The target was a bacterial DUF7660 domain-containing protein: MREPHELLKEVTDEESFLLFVKSLIADREPHEGKVADGADSTDGWASNSISGFLKGAVAWAEDSDFGNCQDPELKENSWKQFAVFLYCGKVYE

The starting binder was this nanobody, numbered sequentially along its chain: QLQLVESGGGLVQAGGSMRLSCAASRNIENAIVGWHRQAPGKQRELVAKILPKRTYYADSVKGRFTISRDNTKNTVYLQMNSLKVEDTAVYYCAAFDPVDGDDYWGQGTQVTVSS

A model of the two together, with the target as the first chain:
């Protein structure tokens, strides 16, 4: 499975969005069931909980006007916008 | 792609000041740029981040550290004042541009605060 960040760049429609989300699942699955220690922070996942993931995504959306202050054209592709939202659940603190 | 190079680390006495620099190989004006640190035996933690219109600081550094950006030099700074021994760590610069899908990390710079 290609890396989530590589597939994120290519998201334009439902098919590429789902491929990206599947890569994010595959990226997370090796860490499921582990007690949170130092390893998860080195894997690029900012949180080990579902709520922490959602908080990260929401924080990015609120901080960046759902990415519009970083790229004003992002609103023209909702598939990309929501893919970025999910990726920020992984990486954004 | 994007390369990040940290500089400015070293040895400093407690109570002293130090400025870290994160030089980017391209324009990062719209990126979210953060400084992270990892002390020996501890998890890496976010210290500060800067967005186009916002900054964030960890509670442990509020009032002592300041993040800033000079877009003409594609550089983000971390000014660290009133340094404490517990600030000793490797400091990493990270840039995230979610529109490009890129998540980039520097190699890190050691900051050692002696008492």

Nothing was measured at the bench: all structures and effects on binding came from a predictive model.

In the first round, p.Gly101Thr in CDR3 was predicted to make the nanobody bind better. Glycine had only brushed the target's His5, Leu8 and Lys9. Threonine hydrogen-bonded to the backbone of His5 and rested against Leu8, so its hydroxyl and methyl groups probably suited this partly polar, partly greasy stretch of helix.

Elsewhere, binder Lys49 gained a salt bridge to target Asp63, and binder Leu51 and Pro52 met target Ser64 and Cys69. The binder lost salt bridges from Arg54 to target Asp63 and from Asp102 to target Lys9, along with a backbone hydrogen bond from Val99 to target Lys80. This variant became the baseline, the design on which further mutations were made.

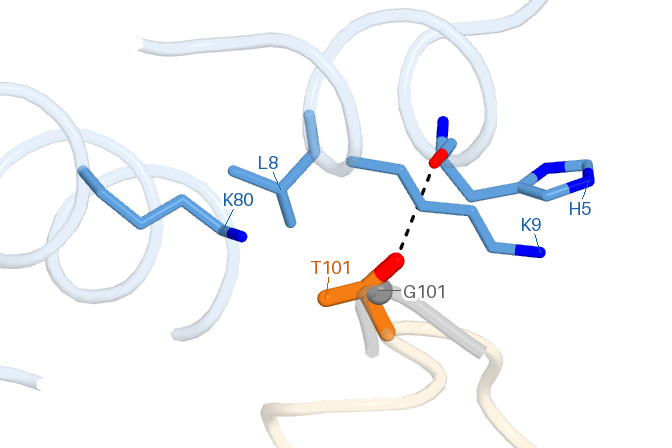
The p.Gly101Thr site with target His5, Leu8, Lys9 and Lys80, showing the old residue in gray, the new one in orange and the target's in blue. Dashes in these pictures mark polar contacts in a single prediction; only those that persist from model to model count as bonds in the text.

The predicted effect of p.Asn30Tyr/p.Arg54His in round two was negative. Binder Asn30 had lain against target Gln70 and hydrogen-bonded to it through the main chain, while binder Arg54 had bonded to the backbone of target Glu62 and Asp63. The variant could not be placed reliably on the target, and neither mutation could be blamed alone.

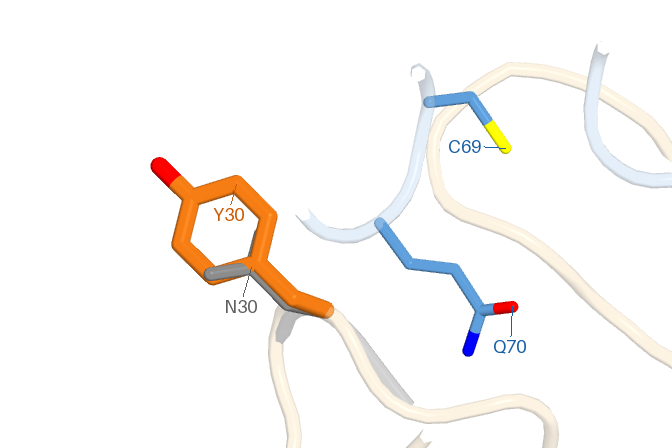
The p.Asn30Tyr mutation, overlaid on the baseline pose beside target Cys69 and Gln70.

Round three altered the binder by p.Arg54His/p.Asp97Leu, and its modelled grip loosened sharply. Binder Asp97 had only grazed target Gln70, and no dependable structure emerged to show the new contacts. Histidine may have been too short to replace arginine's hydrogen bonds, but again it came with a second mutation.

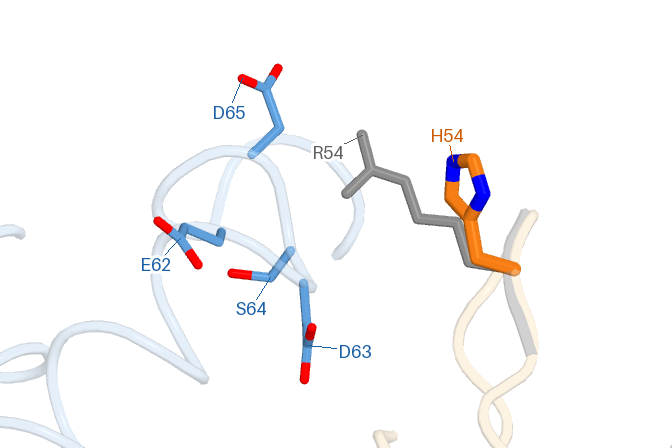
The p.Arg54His mutation, overlaid on the baseline pose near target Glu62, Asp63, Ser64 and Asp65.

With p.Arg54Lys in round four, the nanobody was predicted to bind about as well as before. Lysine kept the positive charge and the hydrogen bond to the backbone of target Glu62, and losing the one to Asp63 seemed to cost little. The baseline kept its arginine.

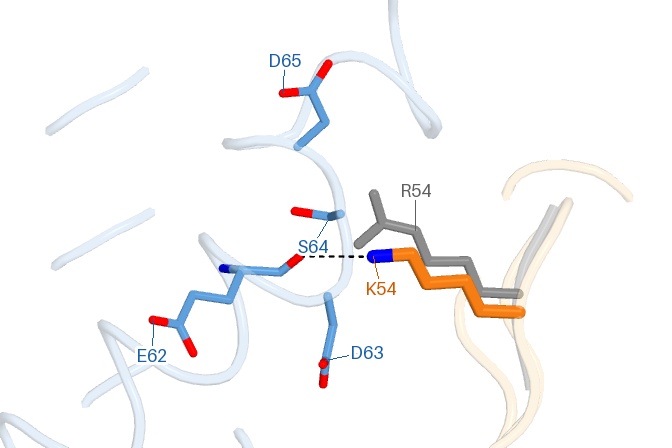
The p.Arg54Lys site with target Glu62, Asp63, Ser64 and Asp65.

In round five, p.Phe96Trp had a positive effect on computed binding. This CDR3 phenylalanine had touched target Val84, Tyr87 and Cys88 and made a backbone hydrogen bond to Gln70. Tryptophan kept only Tyr87 and Cys88, though its broader ring may have covered that hydrophobic helix surface better.

The gain could also have arisen elsewhere. Binder Leu46 met target Glu93, and binder Arg54 and Asp102 recovered their salt bridges, although binder Lys49 lost its own and Arg54 let go of target Glu62. The tryptophan was carried forward.

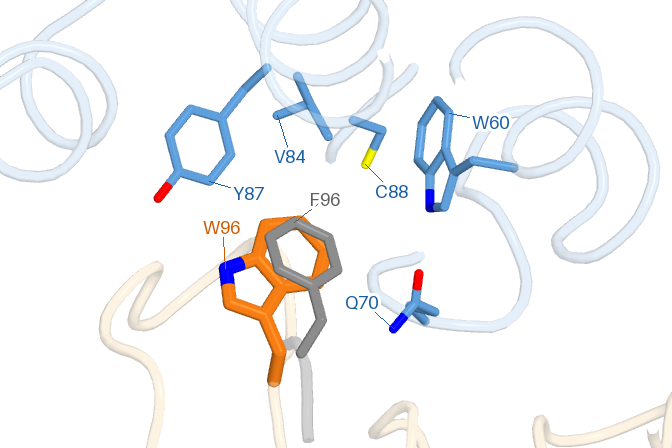
The p.Phe96Trp site among target Trp60, Gln70, Val84, Tyr87 and Cys88.

Round six brought p.Arg54Lys to the new baseline, and the predicted grip tightened. Lysine stayed against target Asp63 without arginine's salt bridge, while binder Tyr56 gained packing and a hydrogen bond with that same aspartate. Perhaps the slimmer side chain let CDR2 settle differently once Trp96 was present. The mutation was kept, a reminder that a substitution's effect can depend on its background.

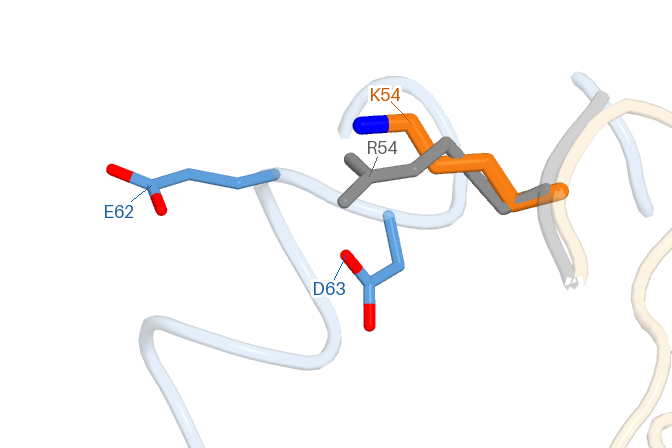
The p.Arg54Lys site with target Glu62 and Asp63.

In round seven, p.Asn30Val in CDR1 made the nanobody bind far worse in the model. The binder adopted a different pose, with valine against target Cys88 and Tyr92, whereas asparagine had held Gln70. Valine branches close to the main chain and may have disfavored the loop shape needed for that backbone hydrogen bond.

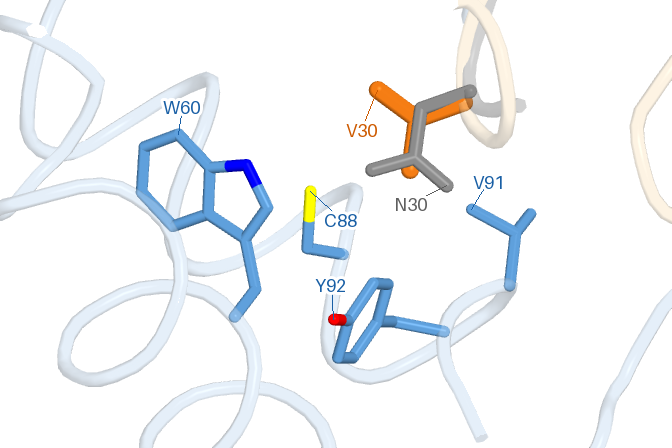
The p.Asn30Val site near target Trp60, Cys88, Val91 and Tyr92, with the old binder overlaid on the new pose.

The computed effect of p.Pro98Ser in round eight was strongly negative. Binder Pro98 had nestled against target Gln70 and Val84, and the serine variant found no convincing placement. Proline probably supplied both a nonpolar surface and a stiffened CDR3, neither of which serine could offer.

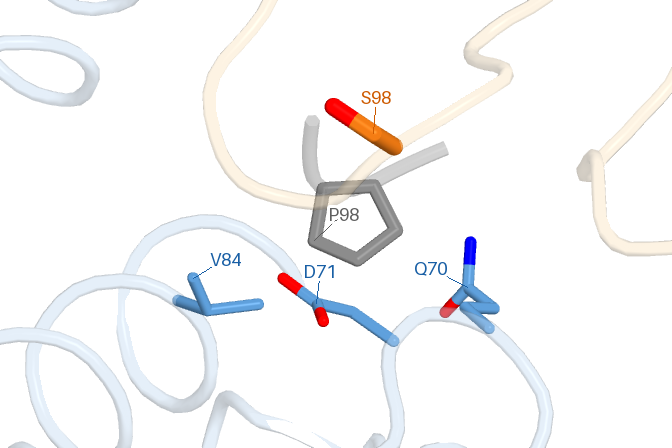
The p.Pro98Ser site with target Gln70, Asp71 and Val84.

Round nine introduced p.Ala31Ser, which left the expected grip about where it was. Both alanine and serine merely skimmed target Gln70. Binder Tyr56 lost its contacts with target Asp63, suggesting that they were dispensable. The mutation was not adopted.

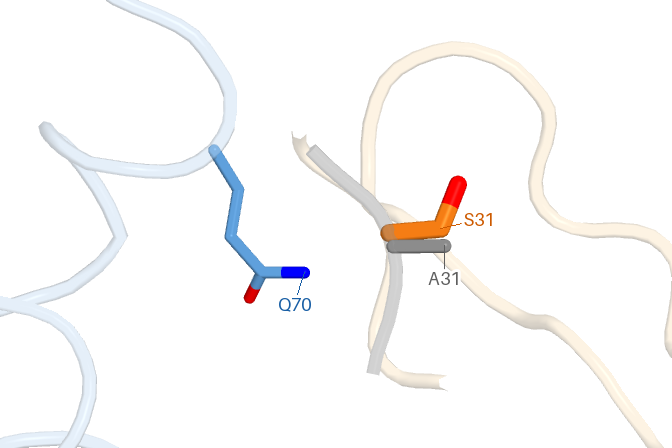
The p.Ala31Ser site beside target Gln70.

In round ten, p.Asp102Leu was predicted to make binding much worse. In the baseline, this CDR3 aspartate hydrogen-bonded to target His5, whereas leucine could only lean against it. A greasy side chain was probably a poor match for the polar surroundings of target His5 and Lys9.

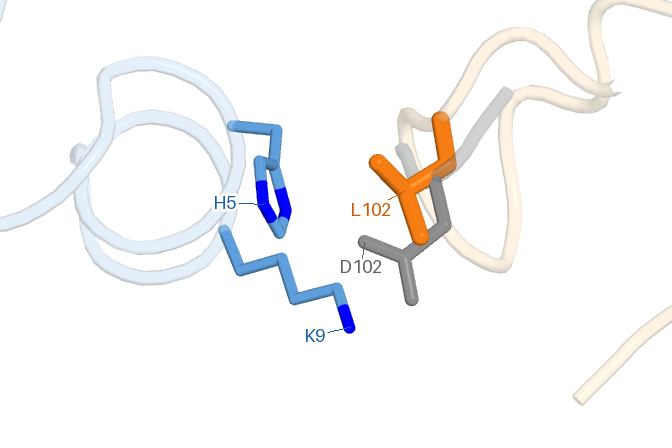
The p.Asp102Leu site with target His5 and Lys9.

The mutation in round eleven, p.Lys49Phe in CDR2, had a large negative effect on modelled binding. Lysine had lain along target Tyr92 and hydrogen-bonded to it. The variant's position was uncertain, but phenylalanine could offer neither that bond nor a positive charge near the target's acidic Asp63 and Glu93.

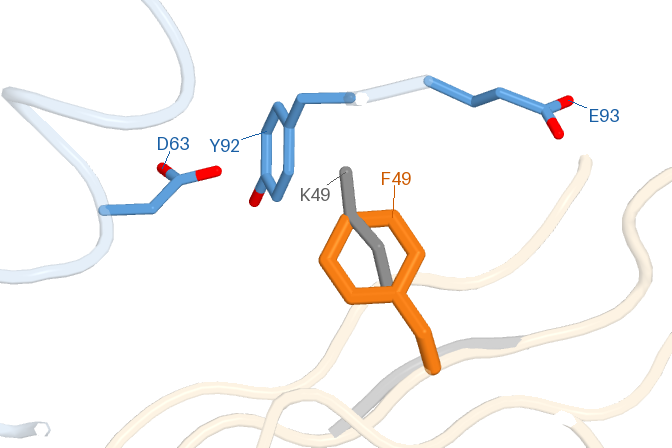
The p.Lys49Phe mutation, overlaid on the baseline pose with target Asp63, Tyr92 and Glu93.

Round twelve changed the same position by p.Lys49Trp, and the predicted grip became far looser. Again, no trustworthy arrangement replaced lysine's contacts with target Tyr92. Together, the two aromatic variants suggested that this spot favored a slender, flexible, charged side chain.

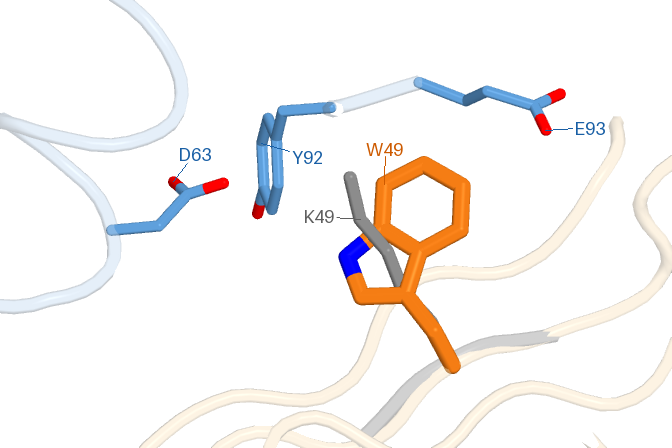
The p.Lys49Trp mutation, overlaid on the baseline pose with target Asp63, Tyr92 and Glu93.

With p.Thr101Ala in round thirteen, the nanobody was expected to bind worse. Alanine touched target His5 but gave up threonine's hydrogen bond to its backbone, as well as the packing against Leu8 and Lys9. Like glycine, it apparently lacked the hydroxyl and the reach to engage this helix well.

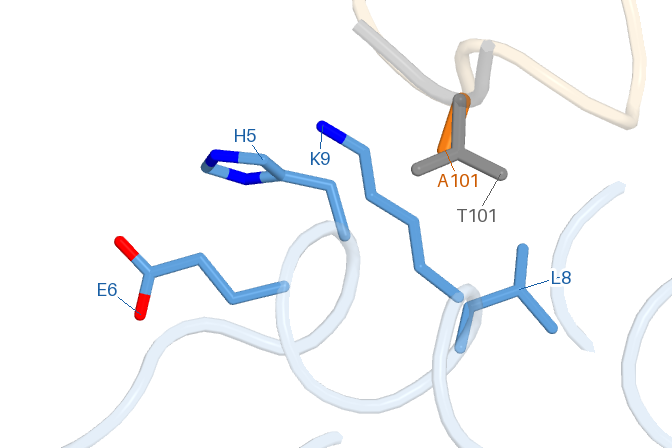
The p.Thr101Ala site with target His5, Glu6, Leu8 and Lys9.

In round fourteen, the effect of p.Tyr56Asn/p.Asp102Thr on predicted binding was positive. Binder Tyr56 had hydrogen-bonded to target Asp63, and binder Asp102 to target His5, yet their replacements hardly reached those partners. These contacts did not explain the gain, and neither mutation could take sole credit. Both entered the baseline.

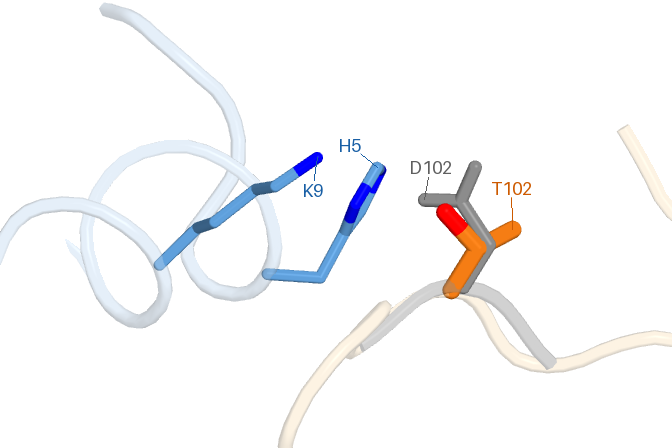
The p.Asp102Thr site with target His5 and Lys9.

Round fifteen applied p.Asn30Val to this baseline, and the computed grip weakened greatly. Asparagine had still been holding target Gln70, and this time the valine variant had no clear binding position. A penalty in two backgrounds strengthened the case that asparagine supported the CDR1 contact.

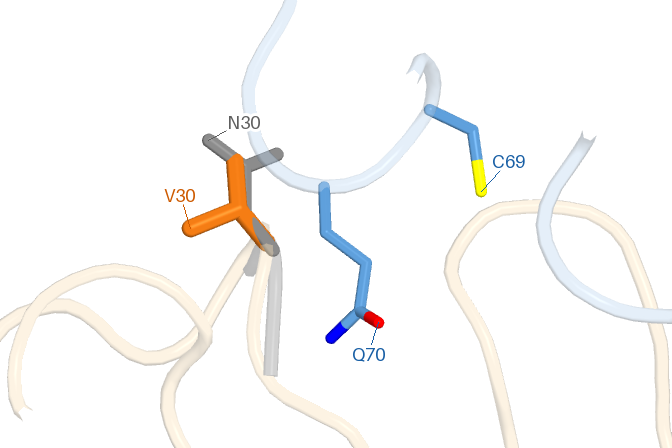
The p.Asn30Val mutation, overlaid on the baseline pose beside target Cys69 and Gln70.

In round sixteen, p.Pro98Ala/p.Asp103Ala made predicted binding far worse. Binder Ala98 kept proline's contact with target Gln70 but lost Val84, while binder position 103 had no consistent partner before or after. The earlier serine result made the loss of proline the likelier cause, though removing the aspartate could have contributed.

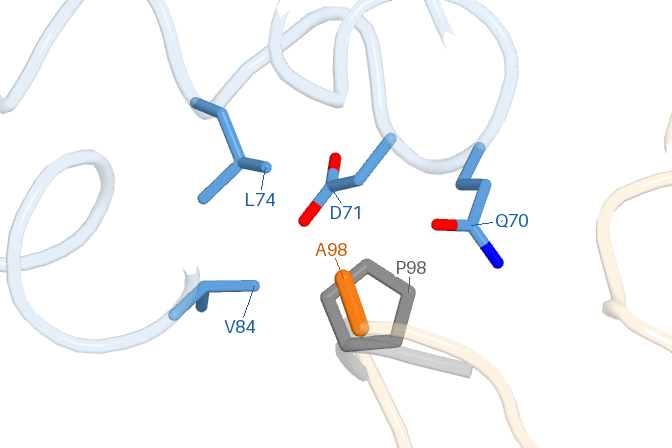
The p.Pro98Ala site with target Gln70, Asp71, Leu74 and Val84.

The best design overall was the one from round fourteen, carrying p.Arg54Lys/p.Tyr56Asn/p.Phe96Trp/p.Gly101Thr/p.Asp102Thr. It was predicted to bind far better than the starting nanobody, with moderate confidence in the modelled interface.

Its sequence was: QLQLVESGGGLVQAGGSMRLSCAASRNIENAIVGWHRQAPGKQRELVAKILPKKTNYADSVKGRFTISRDNTKNTVYLQMNSLKVEDTAVYYCAAWDPVDTTDYWGQGTQVTVSS

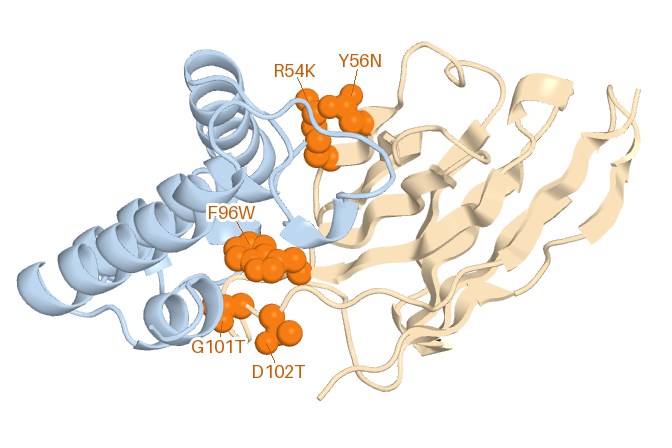
The final complex, with the target in pale blue, the binder in pale orange and side chains that differ from the start as orange spheres.

Against this target, the predictions favored a CDR3 with a large aromatic, Trp96, on target Val84, Tyr87 and Cys88, and a rigid Pro98 against target Gln70 and Val84. They also favored the small, hydroxyl-bearing Thr101, which bonded to the backbone of target His5 while touching Leu8 and Lys9.

In CDR1, they favored keeping the polar Asn30 at target Gln70. CDR2 did best with lysines at 49 and 54, both of which ended up in salt bridges with target Asp63, with Lys49 also engaging target Tyr92 and Glu93. The binder's Ile32, Leu46, Leu51, Pro52 and Val99 added packing but were never varied, and the small polar residues at 56 and 102 were supported only as a pair.

The binder changes that the predictions argued against were aromatics at 49, valine at 30, leucine at 102, shrinking Thr101 and replacing Pro98. Tyrosine at 30, histidine at 54, leucine at 97 and alanine at 103 were also suspect, although each appeared only alongside another mutation.